User: The target is a zinc finger CGNR domain-containing protein: MVWHAGRVELDQHWLSYVHDAFALANAVGPAFAHGKPHLSSPGEAAAVAVPRLPVLTDADARTLDDTGRELWQILRDVAADNAAAAADPVGGGAAAAERLNVLMGRVDARPRMVRNGAAGHWHLHFRSAAGGEGMRWSANLAVAAGMLLGSGDFVRVKGCQAARCERVFLDGTRNRSQQFCSTRCQDRVKASAHRERRRAETGAAS

The starting nanobody, numbered sequentially along its chain, is: DVQLVESGGGLVQPGGSLRLSCAASESISNFQLMAWYRQGPGEQRELVAVIFGEVITSYADSVKGRFTISRDNAKNMVYLLMSNLRPEDTAVYYCNRGMMEPWGQGTQVTVSS

Reply: Every structure and binding outcome discussed here is a computational prediction, not a measurement.

User: Round 1 edits the binder from F to Y at position 52 and M to R at position 100. What happens?

Reply: F52, in CDR2, rests against target L15, H19 and L170, and M100, in CDR3, against target P51. The pair brings a predicted gain and becomes the baseline. Y52 and R100 keep the same partners, so the contacts do not explain the gain or show which edit supplies it.

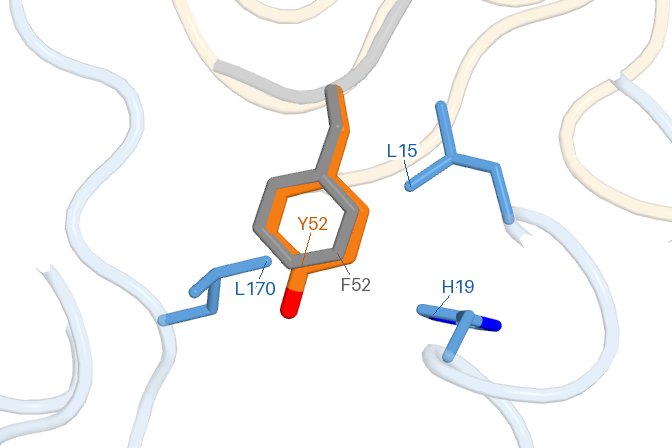
F to Y at position 52, with the old side chain gray, the new one orange, and target L15, H19 and L170 blue. Only one of the repeated predictions is pictured each time, with dashes for its possible hydrogen bonds; the text counts only contacts that most of the models share.

User: What about F to E at position 31 and S to A at position 58?

Reply: F31, in CDR1, has no stable partner. S58, in CDR2, hydrogen-bonds to the target backbone at L10 and Q12 and touches D11 and Q12. This comes out ahead in the prediction, and both edits are kept. A58 gives up those bonds but adds target L15, E31 stays free, and binder N30 engages target T183 more fully. A small nonpolar group may suit the spot beside L15, though either edit could be responsible.

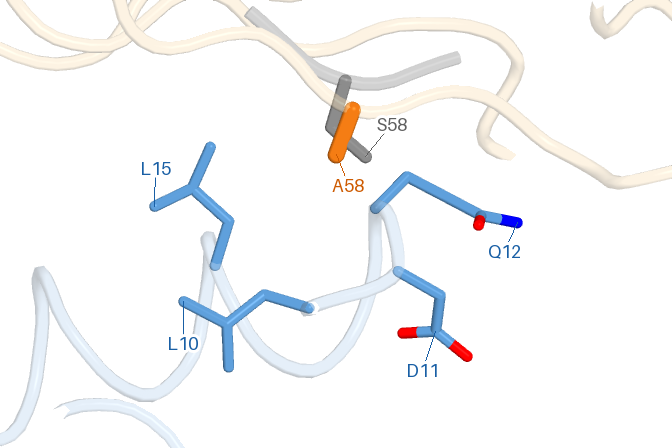
S to A at position 58, with target L10, D11, Q12 and L15.

User: And L to G at position 33 with Y to L at position 59?

Reply: L33, in CDR1, lies against target S16 and H19, while Y59, in CDR2, only grazes target Q12. The predicted loss is large, so the baseline stands. No reliable binding arrangement emerges. Glycine probably strips away useful packing against the target helix, although the other edit may contribute.

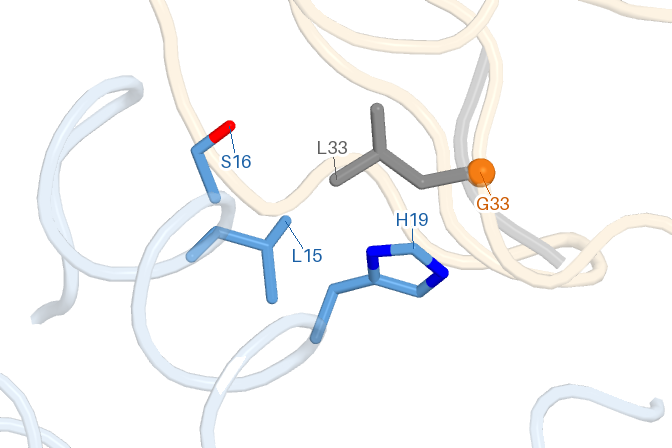
L to G at position 33, overlaid on the baseline pose with target L15, S16 and H19.

User: How do Y to N at position 52 and T to L at position 57 fare?

Reply: Y52 covers target L15, H19 and L170, and T57, also in CDR2, brushes L15. The variant falls far behind in the prediction and is dropped. It cannot be placed with confidence. Small, polar asparagine may be a poor substitute for a ring between leucines, but its effect is not isolated.

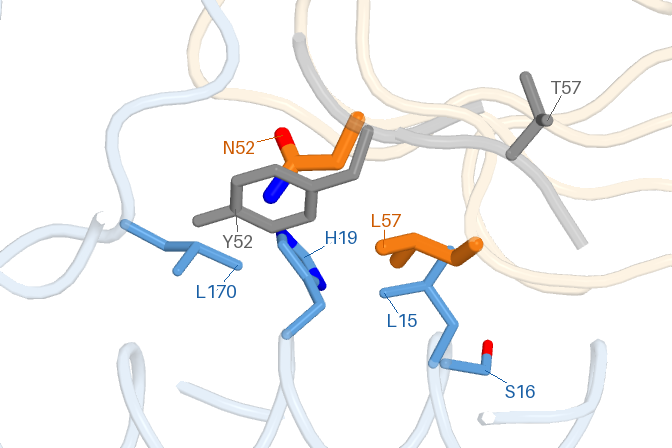
Y to N at position 52 and T to L at position 57, overlaid on the baseline pose with target L15, S16, H19 and L170.

User: Round 5 has Y to L at position 52 and Y to F at position 59. What follows?

Reply: Y52 again starts against target L15, H19 and L170, with Y59 skimming Q12. The prediction is essentially level, and the baseline stays. L52 retains only H19. Binder N30 leaves target T183, while binder E31 reaches target H19 and S182. A sizeable hydrophobic side chain appears adequate at 52, even without a ring.

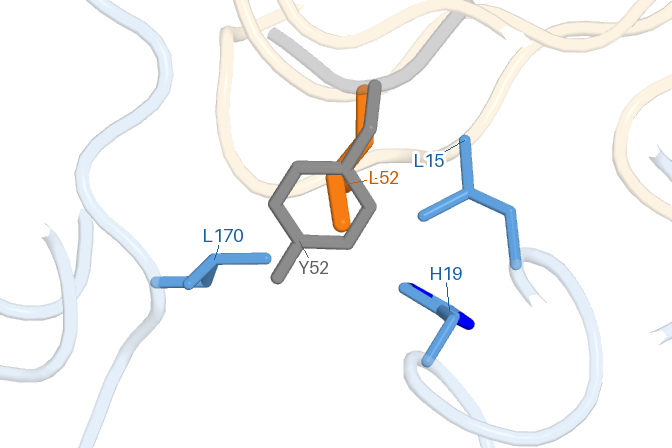
Y to L at position 52, with target L15, H19 and L170.

User: What comes of L to V at position 33 and G to P at position 98?

Reply: L33 touches target S16 and H19, and G98, in CDR3, just reaches target R52. The result is a predicted loss, and neither edit is kept. V33 holds only H19, and P98 grazes S16. Valine may be too short to cover the helix, or proline may constrain CDR3 unfavorably.

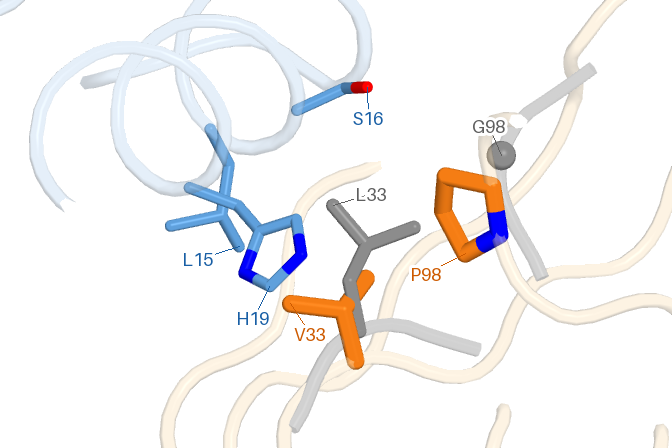
L to V at position 33 and G to P at position 98, with target L15, S16 and H19.

User: And G to E at position 53 with E to T at position 54?

Reply: In CDR2, G53 lightly touches target G172. E54 pairs its backbone with that of G172, rests on target T173 and hydrogen-bonds to the backbone of target R174. A large predicted loss rules the pair out. There is no dependable pose to inspect, but replacing flexible glycine or adding branched threonine could distort the turn that aligns these backbones.

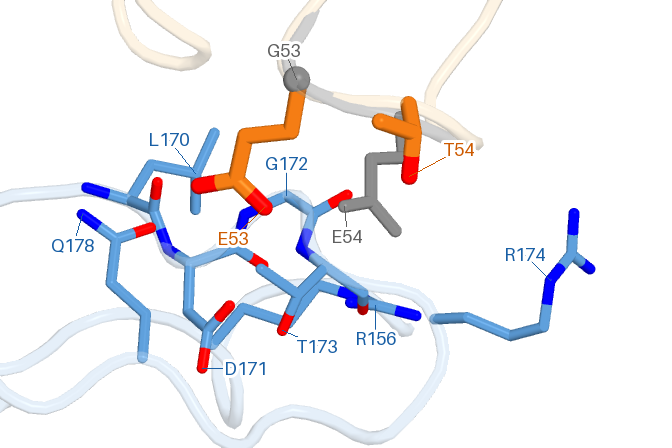
G to E at position 53 and E to T at position 54, overlaid on the baseline pose near target G172, T173 and R174.

User: What about G to F at position 53 and Y to L at position 59?

Reply: G53 and Y59 make only glancing contact, with target G172 and Q12 respectively. This comes out far behind in the prediction and is discarded. F53 lies against target G172, T173 and Q178, binder N30 loses target T183, and binder E31 gains target H19 and S182. The turn may need glycine more than extra contact. However, L59 also appears in the large loss of round 3, so it remains a suspect.

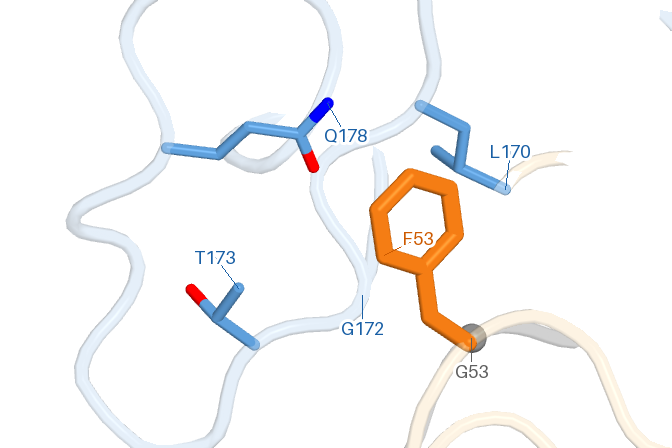
G to F at position 53, with target L170, G172, T173 and Q178.

User: Round 9 pairs L to S at position 33 with V to A at position 50. How does it go?

Reply: L33 meets target S16 and H19, and V50, in CDR2, meets Q12 and L15 on the same helix. The prediction shows a large loss, leaving the baseline in place. S33 keeps only H19, A50 hardly reaches its partners, and binder L47 loses target H13. Shrinking both side chains probably leaves the helix poorly covered.

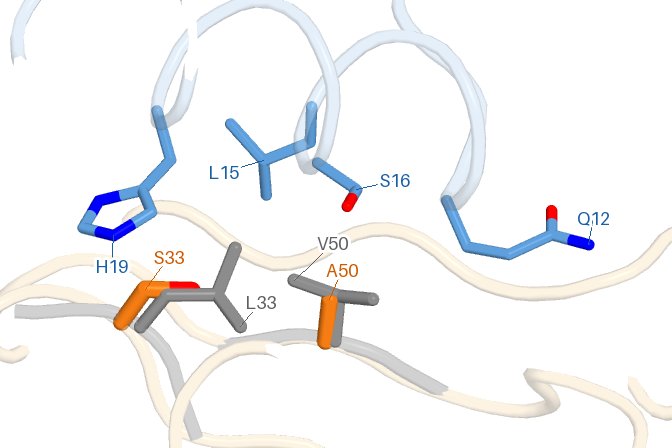
L to S at position 33 and V to A at position 50, with target Q12, L15, S16 and H19.

User: And Y to L at position 52 with A to S at position 58?

Reply: Y52 contacts target L15, H19 and L170, while A58 sits against target D11, Q12 and L15. The pair comes out behind in the prediction and is set aside. S58 adds hydrogen bonds to the target backbone at L10, D11 and Q12, L52 keeps only H19, and binder N30 loses target T183. Since L52 is tolerated in round 5, serine is the likelier cause, perhaps because its bonds do not repay the cost of taking a hydroxyl out of water.

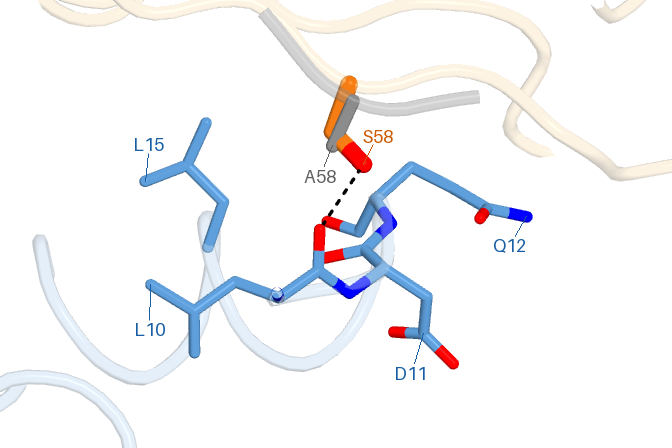
A to S at position 58, with target L10, D11, Q12 and L15.

User: What do N to L at position 30 and Y to K at position 59 do?

Reply: N30, in CDR1, touches and hydrogen-bonds to target T183, and Y59 brushes target Q12. They give a predicted loss and are not kept. L30 only skims target T173, and K59 skims Q12. Binder L33, Y52 and M99 lose target S16, L15 and R52 respectively, though binder E31 and Y52 gain hydrogen bonds. That wider loosening may matter more than T183, which round 5 gives up without a net penalty.

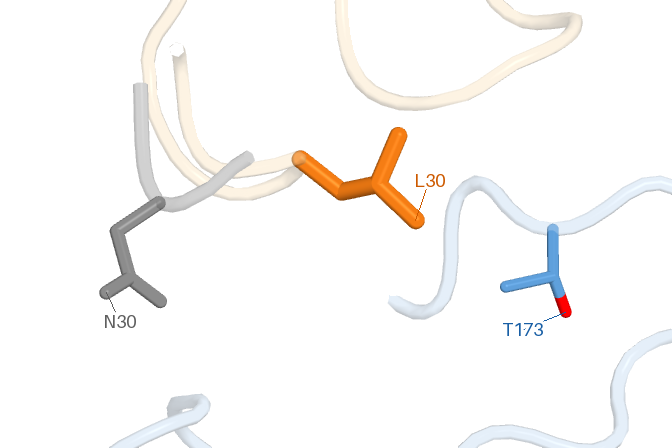
N to L at position 30 near target T173, with the old binder overlaid on the new pose.

User: What about Q to D at position 32 and G to N at position 98?

Reply: Q32, in CDR1, grazes target H19, L170 and Q178, and G98 grazes target R52. Here there is a predicted gain, and the variant becomes the baseline. N98 settles against H19, while D32 has no lasting partner. Binder M99 gains target S16, binder R100 hydrogen-bonds to the backbone of target V48, and binder E31 meets target S182 as binder N30 releases T183. A better-seated CDR3 is a plausible reason, but the edits are not tested separately.

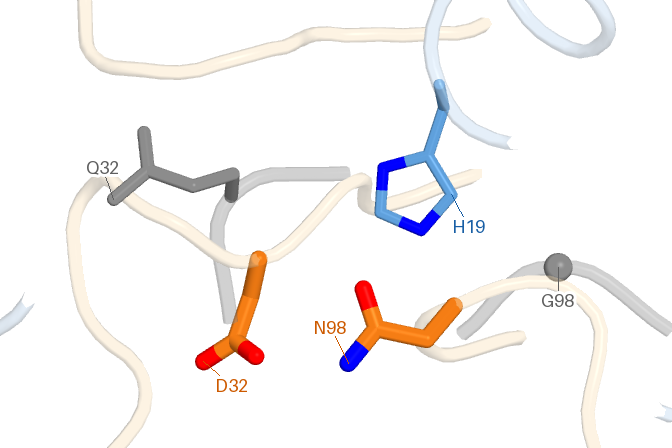
G to N at position 98 and Q to D at position 32, with target H19 and the old binder overlaid on the new pose.

User: Round 13 brings Y to F at position 59 and M to I at position 99. What is the result?

Reply: Y59 lightly touches target D11 and Q12, and M99, in CDR3, lies against target S16 and R52. The prediction hardly moves, so the baseline holds. Both replacements keep those contacts, though binder R100 loses its bond to target V48. Similar side chains seem able to do the same jobs here.

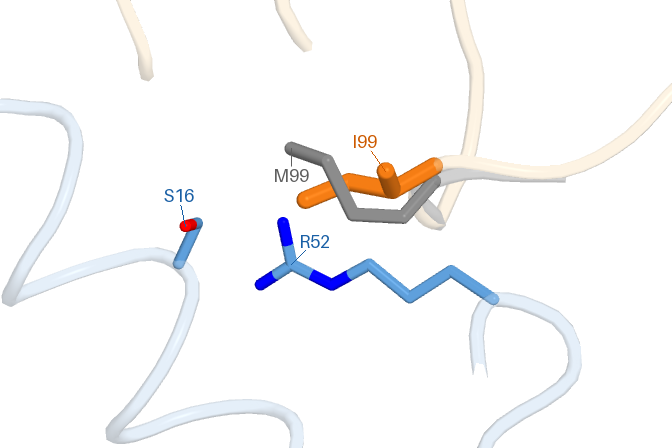
M to I at position 99, with target S16 and R52.

User: And Y to L at position 52 with M to E at position 99?

Reply: In this baseline Y52 rests on target L170, and M99 on target S16 and R52. It is roughly a predicted tie, and neither edit is adopted. L52 keeps L170. E99 hydrogen-bonds to S16 and forms a salt bridge with target R52, but also sits near the negative charge of target D20. That repulsion may cancel the attraction.

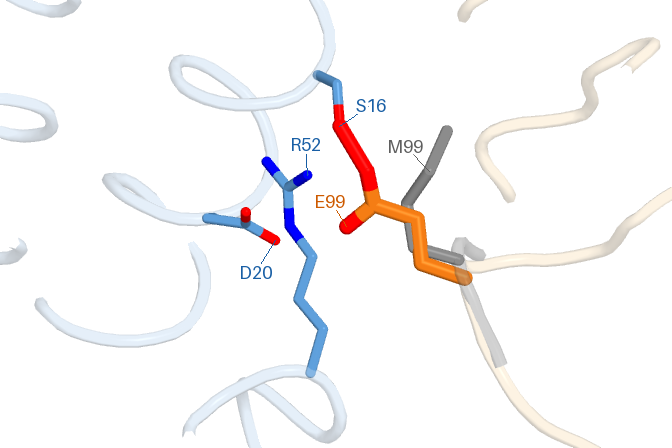
M to E at position 99, with target S16, D20 and R52.

User: How about A to G at position 58 and N to D at position 98?

Reply: A58 touches target D11, Q12 and L15, and N98 touches target H19. The variant comes out about even in the prediction, so the baseline is unchanged. G58 makes only faint contact, while D98 stays against H19 and adds a hydrogen bond to it. Both edits may be harmless, or their effects may offset each other.

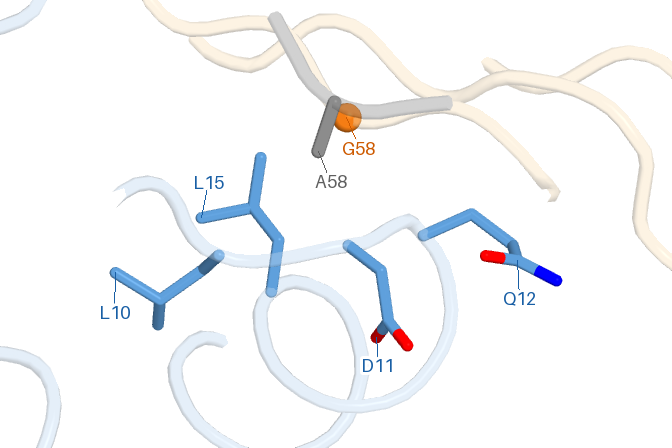
A to G at position 58, with target L10, D11, Q12 and L15.

User: What happens with Y to R at position 59 and R to L at position 100?

Reply: Y59 skims target D11 and Q12. R100 lies on target P51 and hydrogen-bonds to the backbone of target V48. The pair suffers a large predicted loss and is dropped. No trustworthy pose results. Leucine's side chain cannot donate a hydrogen bond as arginine's can, and losing the ring at 59 may unsettle the binder, so either edit could be the cause.

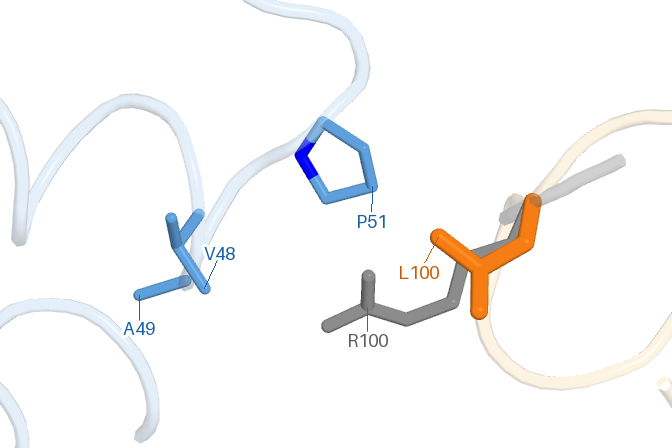
R to L at position 100, overlaid on the baseline pose with target V48, A49 and P51.

User: And V to K at position 50 with E to Y at position 54?

Reply: V50 sits against target Q12 and L15, while E54 engages target G172, T173 and R174. This lands behind in the prediction and is not carried forward. K50 trades its packing for a hydrogen bond to target S16, and binder L33 and L47 each lose some contact with that helix. Y54 keeps the backbone pairing with G172 and leans on R174, but loses T173 and the bond to R174. A long, charged side chain in valine's nonpolar spot is one likely cost.

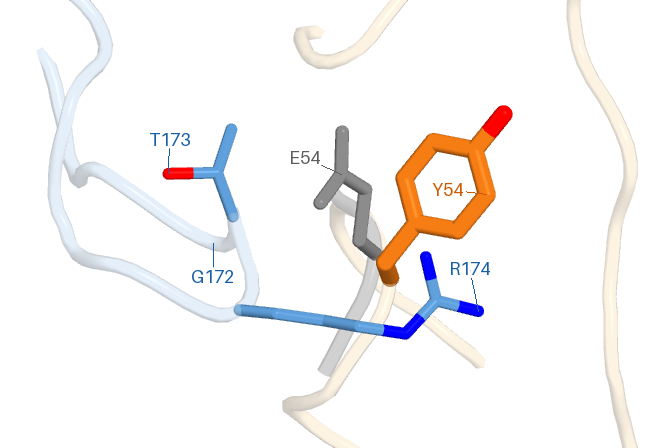
E to Y at position 54, with target G172, T173 and R174.

User: What about L to D at position 33 and Y to F at position 59?

Reply: L33 covers target S16 and H19, and Y59 brushes target D11 and Q12. The predicted loss is large, and the baseline remains. The binder has no convincing placement. Because F59 is tolerated in rounds 5 and 13, aspartate is the probable cause, putting a charge where leucine supplies nonpolar packing.

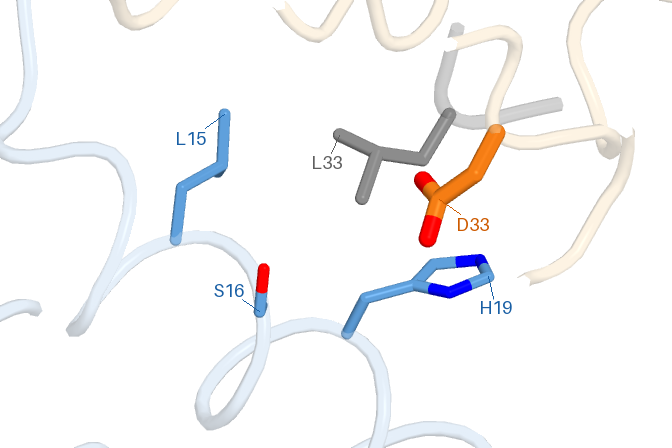
L to D at position 33, overlaid on the baseline pose with target L15, S16 and H19.

User: Which design is best overall, and what does this target want from a binder?

Reply: The best is the baseline from round 12: DVQLVESGGGLVQPGGSLRLSCAASESISNEDLMAWYRQGPGEQRELVAVIYGEVITAYADSVKGRFTISRDNAKNMVYLLMSNLRPEDTAVYYCNRNMREPWGQGTQVTVSS

It carries E31, D32, Y52, A58, N98 and R100, and comes out far ahead of the start in the prediction, with a confidently modelled interface.

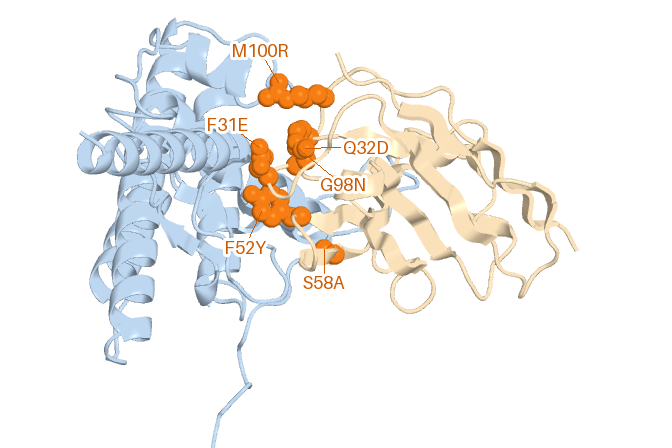
The whole final complex, with the target pale blue, the binder pale orange and side chains that differ from the start as orange spheres.

The predictions favor nonpolar cover for the target helix from Q12 to H19, supplied by binder L33, framework L47, V50, I56 and a small A58. Leucine at 33 has the most consistent support, since every variant replacing it falls behind. Position 52 accepts an aromatic residue or leucine.

They also favor CDR2 running along the target loop from G172 to R174, with binder E54 and V55 pairing with the G172 backbone and glycine retained at 53. In CDR3, asparagine or aspartate at 98 suits target H19, position 99 accepts methionine, isoleucine or glutamate, and arginine at 100 reaches target V48 and P51. Binder position 59 makes little contact, yet only variants with tyrosine or phenylalanine there hold their ground.

Because the edits come in pairs, the warnings are inferences. The predictions argue against smaller or charged residues at binder positions 33 and 50, asparagine at 52, bulk at 53, serine at 58 and loss of the ring at 59. They give no consistent reward for extra hydrogen bonds, especially when packing against the helix is given up in exchange.